# Side-chain edits in a minibinder against a fascin domain-containing protein

The target was a fascin domain-containing protein from the Terrabacteria group.

Target sequence: MPLVVGDLSGNFCGKAVGPILLHIDAKEYFKTYATKDGGTRMEVNGRAFVTVTTGRKSLVFNASGPGTVYFAHDGSLLSVVSRGQVFYIGTNGGLWVFEGHIVTDPAGNLVATTGHVTDVCALLS

Starting binder: MIMAPTTNGILFLPVMEDENDGKEYVFVALLDGKAYKVRPEDLTIKVDEDGNISFSFDKSKAILM

Folding the sequences together gives this model.
């Protein structure tokens, strides 16, 4: 059974909050379609839930679809568009749930969101 | 969807099933902007104490999106 990620552990919300366990329970699927520009549109659906546990609290977040990811003809990532929820793990710490339209640049930086944003680390502090 | 930007790209968690071929993949996007689907057994994910995520894989085994 190839498990890439089931549980992740670390100080995702900083040392003051302490160790956090992220338990990922997901069954997601994708299907790809050619776009008129010669690229690819990837539709993601299914279920995804993240349980975030610290010694003080345990919270469950829905990260389920639907979502769409666009790629250029050369395989470059163009954007991610979510109509569900995205659980986002920040490079320098931080945990967020985004609802609605998320746009990234080709390096993966978030450049736009238009929906609700939940600061998970704030809820755990 | 679960997204994890890292110092060497974006990791999309968790494993997803491709409805076209019935196989499971993990999606990554590298710093050059190129995105791949990678078989779970070909991908290594590490998490350090501070929650920093890194990943690695052999591009020759991955499929360019």

All structures and outcomes here were predicted by a model, not measured in an experiment.

## 1. Leu13→Tyr/Ile45→Leu

Leu13→Tyr/Ile45→Leu left predicted affinity about level with the starting design. In its binder loop, Leu13 had rested on target Val5, while the larger tyrosine also reached Val4, Leu8 and Ile24 and hydrogen-bonded to the Gly6 backbone. Strand position 45, however, gave up its packing against target Val4 and Val5. Gain and loss may have cancelled, and the start remained the running best.

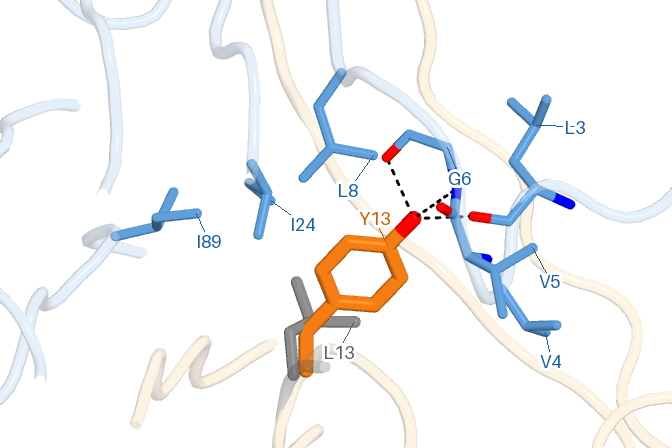
Leu13→Tyr, with the old side chain gray, the new one orange, and target residues including Val5, Gly6, Leu8 and Ile24 blue. Dashes in these pictures mark polar contacts in a single prediction; the discussion ignores those that don't recur across predictions.

## 2. Asp18→Glu/Asn52→Tyr

Predicted affinity decreased with Asp18→Glu/Asn52→Tyr. Both strand positions gained contacts: Glu18 reached beyond target Phe30 to Tyr29 and Lys31, and Tyr52 lay against target Thr91 and Asn92. But binder Met16 came away from target Glu28, Phe30 and Val44. Losing that largely hydrophobic packing may have cost more than the additions returned.

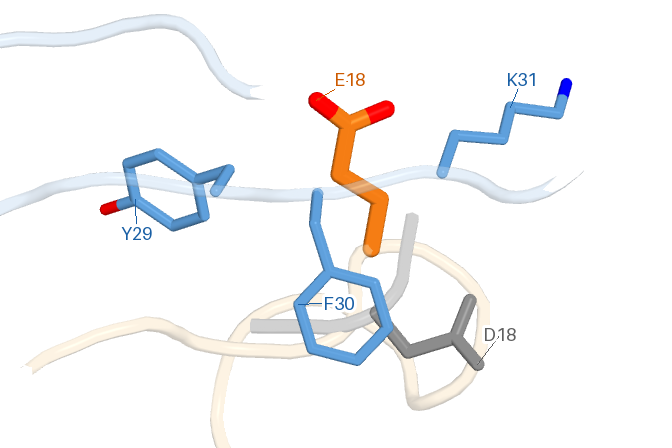
Asp18→Glu beside target Tyr29, Phe30 and Lys31.

## 3. Gly33→Leu/Asp50→Ser

Gly33→Leu/Asp50→Ser made little difference to predicted binding. Strand position 33 kept its backbone hydrogen bond to target Leu77, and its new side chain met target Pro106. Loop position 50 only grazed the target either way, though neighboring binder Glu49 lost its backbone bond to target Asn11.

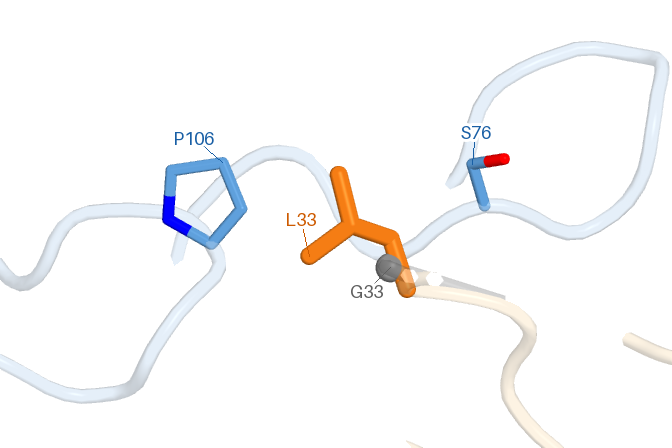
Gly33→Leu near target Ser76 and Pro106.

## 4. Leu43→Val/Leu64→Gln

With Leu43→Val/Leu64→Gln, the design was about as likely to bind, by the model. Loop position 43 had no lasting contact before or after. Binder Leu64, also in a loop, had leaned on target Gly75, whereas the polar glutamine merely brushed Asp74, suggesting that the leucine contributed little.

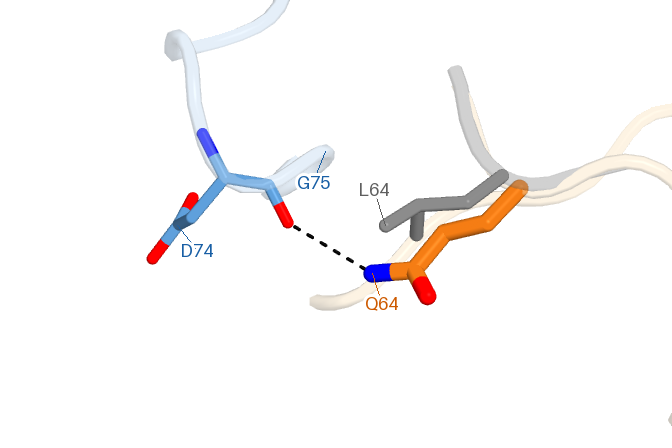
Leu64→Gln near target Asp74 and Gly75.

## 5. Asp48→Leu/Leu64→Ala

Predicted affinity held steady after Asp48→Leu/Leu64→Ala. Binder Asp48, on a strand, had skimmed target Ser9 and Gly10, and leucine found no stable partner there. Alanine at 64 gave up the contact with target Gly75, another sign that this contact was dispensable.

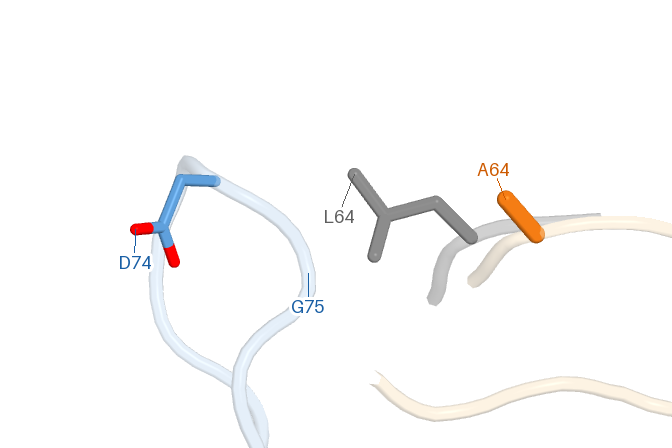
Leu64→Ala with target Asp74 and Gly75.

## 6. Lys34→Ser/Ile53→Phe

The strand edits Lys34→Ser/Ile53→Phe were predicted to leave binding much as it was. Position 34 stayed marginal to the interface. Phenylalanine at 53 kept isoleucine's contacts with target Phe12 and Ile89 and added Leu8. Losses near the binder's N-terminus, including the contact of Ile2 with target Ile24, may have offset the extra hydrophobic surface.

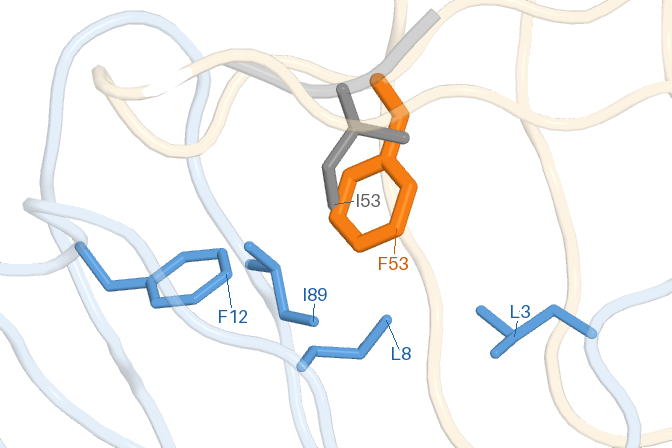
Ile53→Phe among target Leu3, Leu8, Phe12 and Ile89.

## 7. Glu24→Gln/Asp50→Glu

Glu24→Gln/Asp50→Glu produced no clear shift in predicted affinity. Strand position 24 remained loosely beside the target's N-terminus, and loop position 50 beside target Asn11 and Phe12. With so little contact, removing one charge and extending another probably had little to act on.

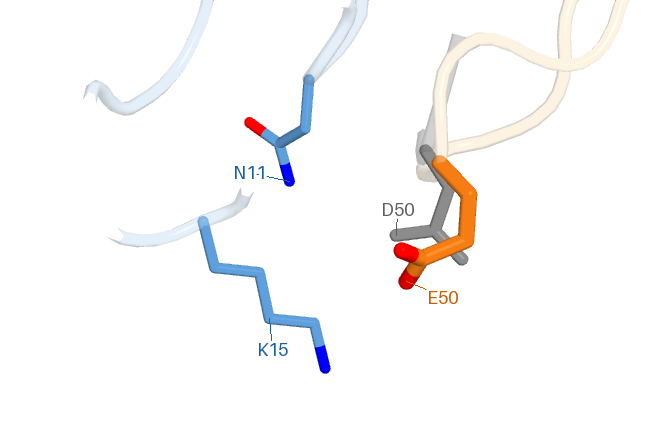
Asp50→Glu near target Asn11 and Lys15.

## 8. Ala35→Thr/Ile53→Thr

Modelled binding was essentially unchanged by Ala35→Thr/Ile53→Thr, so the start was still the running best. At strand position 35, threonine preserved alanine's packing against target Phe71 and its backbone bond to Gly75. At 53, it lost the hydrophobic contacts with target Phe12 and Ile89, which apparently were not essential.

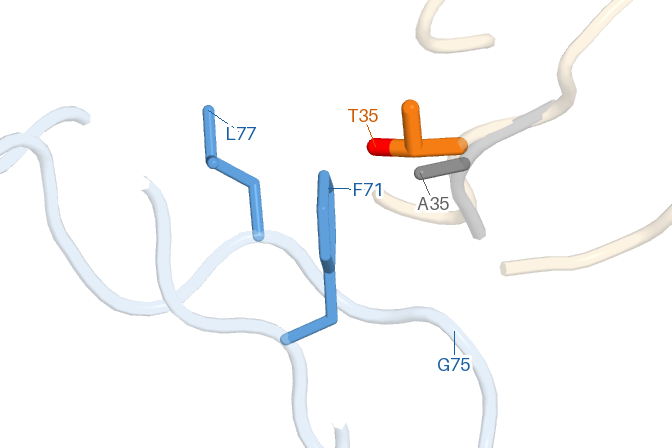
Ala35→Thr beside target Phe71, Gly75 and Leu77.

## 9. Met3→Gln/Ile10→Leu

Predicted affinity increased with Met3→Gln/Ile10→Leu, and this design became the running best. On the binder's first strand, Met3 had packed against target Val86 and Thr104. Glutamine kept the Val86 contact and the backbone pairing with target Phe87 and Ile89, while hydrogen-bonding to Ser82 and Thr104. An amide plausibly suited these hydroxyl-bearing neighbors better than methionine did.

On the second strand, Leu10 retained target Gly108 but let go of Ala107. Neither edit was tried alone, so the credit could not be divided.

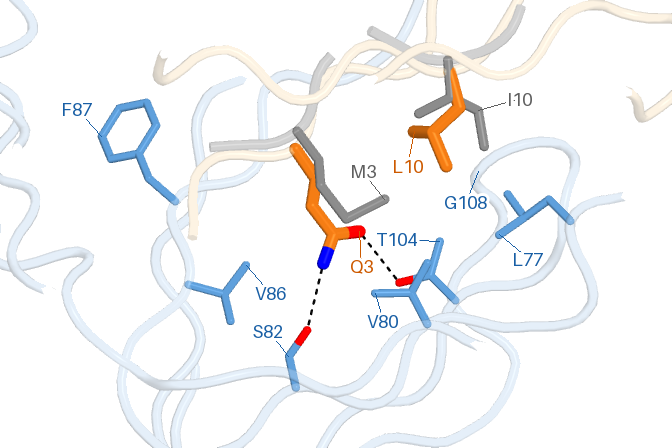
Met3→Gln/Ile10→Leu with target residues including Ser82, Val86, Thr104 and Gly108.

## 10. Met1→Asn/Pro5→His

Met1→Asn/Pro5→His roughly matched the new running best in predicted affinity and was not carried forward. At the binder's tip, asparagine lost methionine's packing against target Val44 and Gly67, but met Val86 and added a hydrogen bond to the Gly65 backbone. Binder His5, which unlike proline has a backbone NH, paired with the backbone of target Ile89 and Thr91. Better hydrogen bonding may have balanced poorer packing.

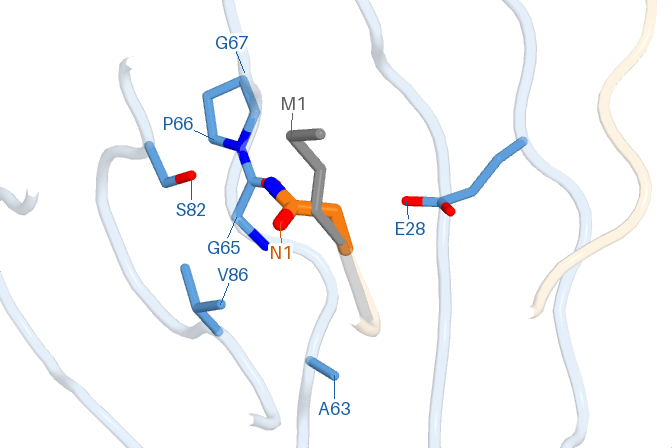
Met1→Asn among target residues including Ala63, Gly65, Gly67 and Val86.

## 11. Ala35→Leu/Met65→Ile

Ala35→Leu/Met65→Ile was predicted to weaken binding greatly. Both position 35 and the C-terminal residue still touched target Phe71, but Leu35 lost the backbone bond to target Gly75, and binder Ala29 parted from target Leu77. Leucine may have been too bulky for this spot, although the β-branched isoleucine could also have contributed.

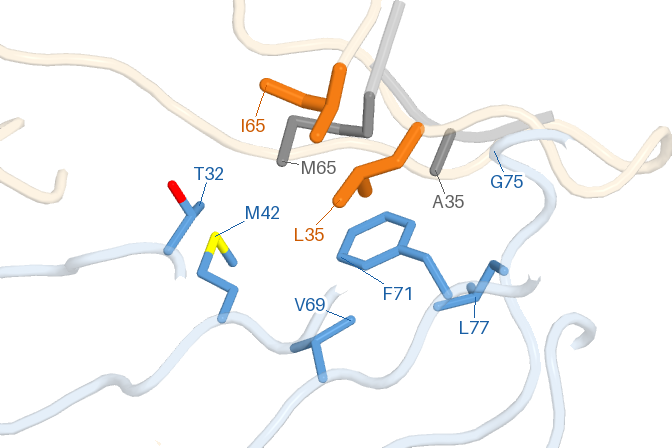
Ala35→Leu/Met65→Ile around target Phe71, Gly75 and Leu77.

## 12. Gln3→Lys/Val15→Glu

Predicted binding stayed about the same with Gln3→Lys/Val15→Glu. Lysine, also a hydrogen-bond donor, held the bond to target Ser82 and the strand pairing, but not the bond to Thr104. In the binder loop, Glu15 only brushed target Val4, where valine had packed. Neither lost interaction appeared indispensable.

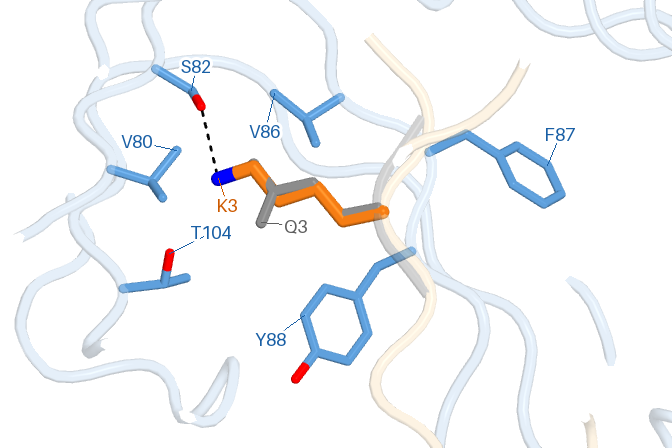
Gln3→Lys near target Ser82, Val86, Phe87 and Thr104.

## 13. Leu10→Lys/Pro40→Val

Leu10→Lys/Pro40→Val made the design less likely to bind, by the model. Lys10 stayed against target Gly108 and hydrogen-bonded to Thr104, while binder Gln3 lost its own bond to that threonine. Loop position 40 lost only a faint contact with target Pro2. Since design 12 had tolerated losing the Thr104 bond, a likelier cost was placing a charge near target Leu77 and Val80, or removing proline's restraint on the loop.

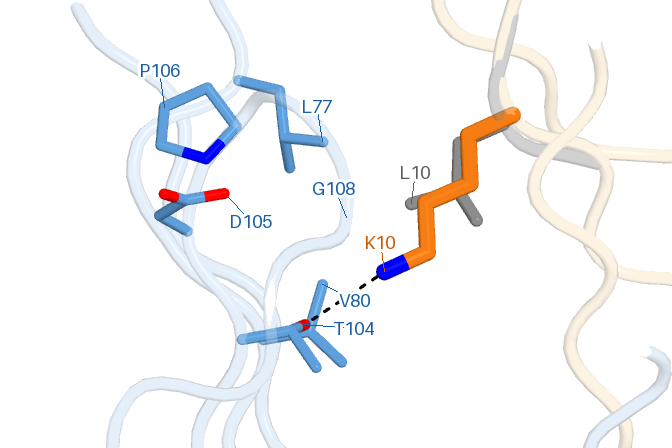
Leu10→Lys among target Leu77, Val80, Thr104 and Gly108.

## 14. Phe12→Trp/Phe27→Tyr

Predicted affinity was lower for Phe12→Trp/Phe27→Tyr. Both strand residues kept their partners: target Val69 and Val80 for position 12, now joined by Leu77, and target Phe30 and Met42 for position 27. The contacts did not explain the decline. Possibly larger rings bearing polar groups fitted these nonpolar surfaces less well.

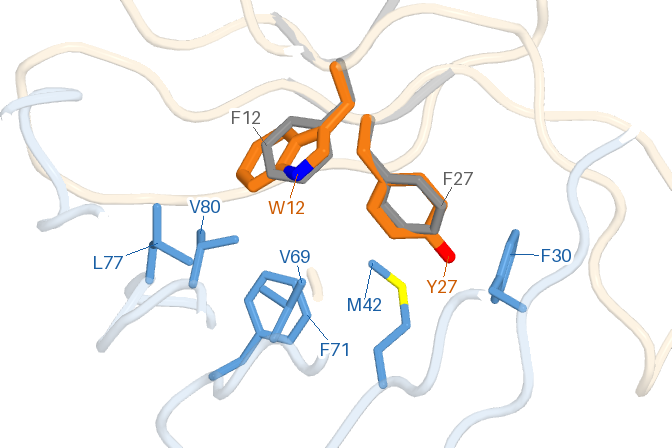
Phe12→Trp/Phe27→Tyr with target Phe30, Met42, Val69, Leu77 and Val80.

## 15. Pro5→Lys/Phe27→Ile

Pro5→Lys/Phe27→Ile was predicted to boost binding, and both edits joined the running best. Proline had rested on target Tyr88 and Gly108. Lysine lay along Thr91 and Gly108, paired with the Ile89 backbone and hydrogen-bonded to Asn109. Binder Ile27 covered target Phe30 and Met42 as phenylalanine had.

Histidine had also paired with target Ile89 in design 10, without a net gain. The difference might therefore have come from lysine's reach to Asn109, the smaller side chain at 27, or keeping binder Met1.

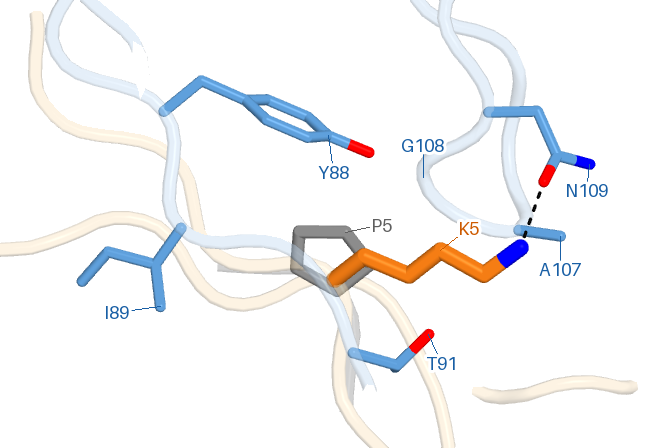
Pro5→Lys beside target Tyr88, Ile89, Thr91, Gly108 and Asn109.

## 16. Pro14→Asp/Glu19→Pro

Predicted affinity was higher with the loop edits Pro14→Asp/Glu19→Pro, making this the running best. The local contacts did not account for it. Position 14 traded target Ala26 for a place near the like-charged Glu28, and Pro19 barely reached target Phe30, where glutamate had engaged Tyr29, Phe30 and Lys31.

Elsewhere, binder Met1 gained target Val86, binder Ile2 gained target Ala63, and binder Lys5 bonded to the backbone of target Ala107. Relocating a proline may have reshaped the loops and seated the first strand better.

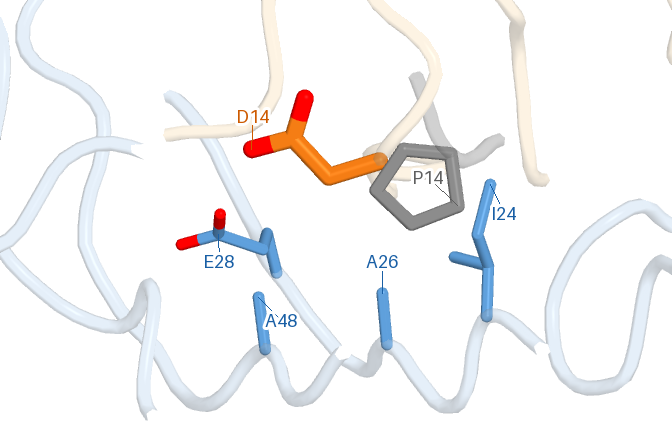
Pro14→Asp near target Ile24, Ala26, Glu28 and Ala48.

## 17. Leu13→Ile/Ala35→Leu

Leu13→Ile/Ala35→Leu was predicted to diminish binding. Ile13 kept leucine's contacts with target Leu8 and Ile24. Leu35 added target Leu77 to Phe71 and this time made the Gly75 backbone bond, but binder Leu10 lost its own contact with target Leu77. Both designs carrying Leu35 thus fared worse, with or without that bond, and both displaced another binder residue from Leu77. This suggested crowding, though the edit was never isolated.

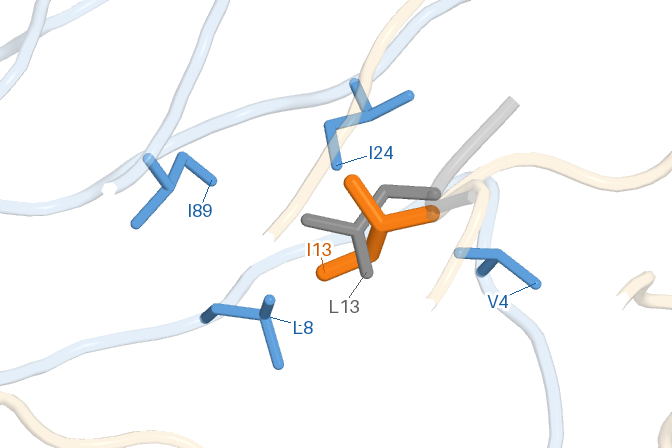
Leu13→Ile among target Val4, Leu8, Ile24 and Ile89.

## 18. Met1→Tyr/Gln3→Val

Predicted affinity decreased sharply with Met1→Tyr/Gln3→Val. Tyrosine left target Val44 and spread onto Pro66, Val80 and Ser82. Valine kept the strand pairing and touched target Tyr88, but could not replace glutamine's hydrogen bonds to Ser82 and Thr104. Losing the polar partner for those hydroxyls, forcing a ring into the tip, or both could have been responsible.

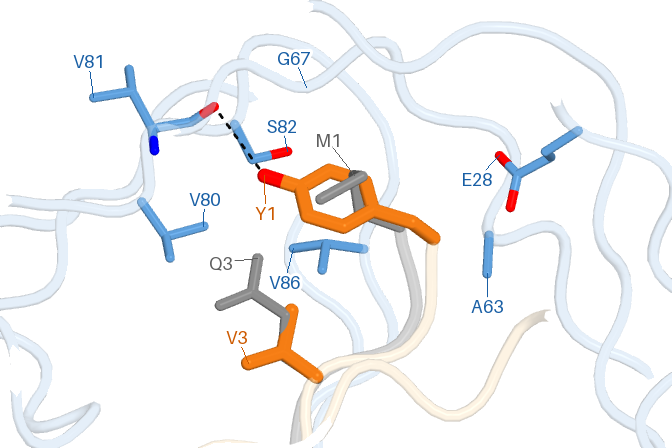
Met1→Tyr/Gln3→Val with target Ala63, Gly67, Val80, Ser82 and Val86.

## 19. Met16→Ser/Gly51→Asn

The model predicted weaker binding for the strand edits Met16→Ser/Gly51→Asn. Serine still touched target Glu28 and Phe30 but fell short of Val44. Asn51 gained hydrogen bonds with target Asn11 and Gly93, where glycine had made only glancing contact. As in design 2, new contacts seemed unable to compensate for lost packing at position 16.

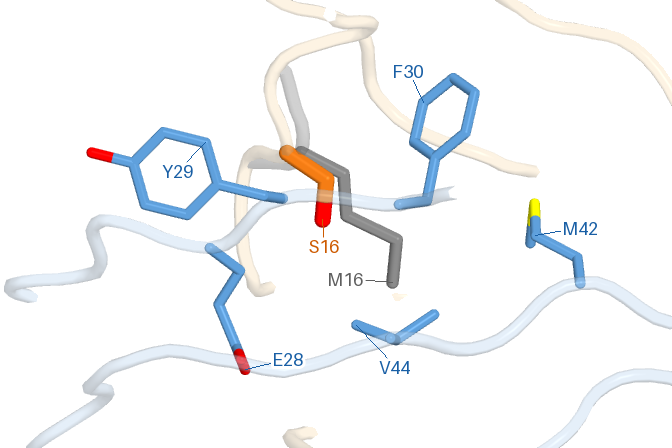
Met16→Ser beside target Glu28, Phe30, Met42 and Val44.

## The overall best and what the predictions favored

Design 16 was the overall best, with far higher predicted affinity than the start and a confidently modelled interface. It carried Met3→Gln/Pro5→Lys/Ile10→Leu/Pro14→Asp/Glu19→Pro/Phe27→Ile.

Final binder: MIQAKTTNGLLFLDVMEDPNDGKEYVIVALLDGKAYKVRPEDLTIKVDEDGNISFSFDKSKAILM

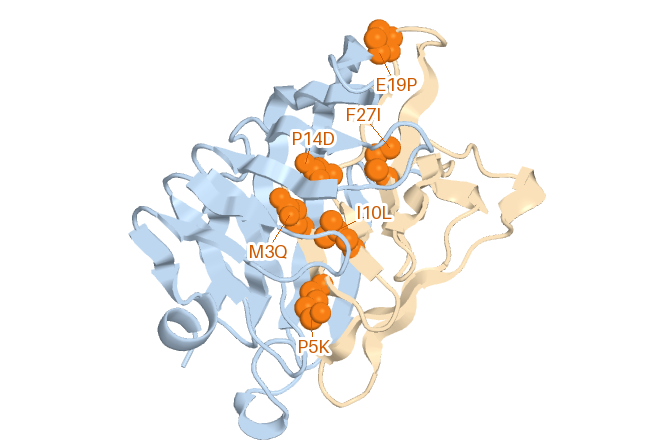
The final complex, with the target pale blue, the binder pale orange, and side chains that differ from the start as orange spheres.

The predictions favored a binder that paired backbone to backbone with the target, using positions 1, 3 and 5 along target Phe87 and Ile89, and positions 15 and 17 along target Glu28 and Phe30. The preferred first strand combined hydrophobic Ile2 with hydrogen-bond donors: glutamine or lysine at 3 facing target Ser82, and lysine at 5 reaching target Asn109.

Around that frame, the model preferred nonpolar side chains of suitable size: leucine at 10, phenylalanine at 12, a methionine at 16 long enough to reach target Val44, and isoleucine at 27. Position 35 did best with something small, alanine or threonine. Aspartate at 14 and proline at 19 were favored as a pair for unclear reasons, while 50, 53 and 64 tolerated varied replacements.

Because edits came in pairs, the cautions remained inferences. The predictions argued against leucine at 35, a short polar residue at 16, a charge at 10, larger and more polar rings at 12 and 27 together, and an aromatic residue at 1 combined with a nonpolar one at 3.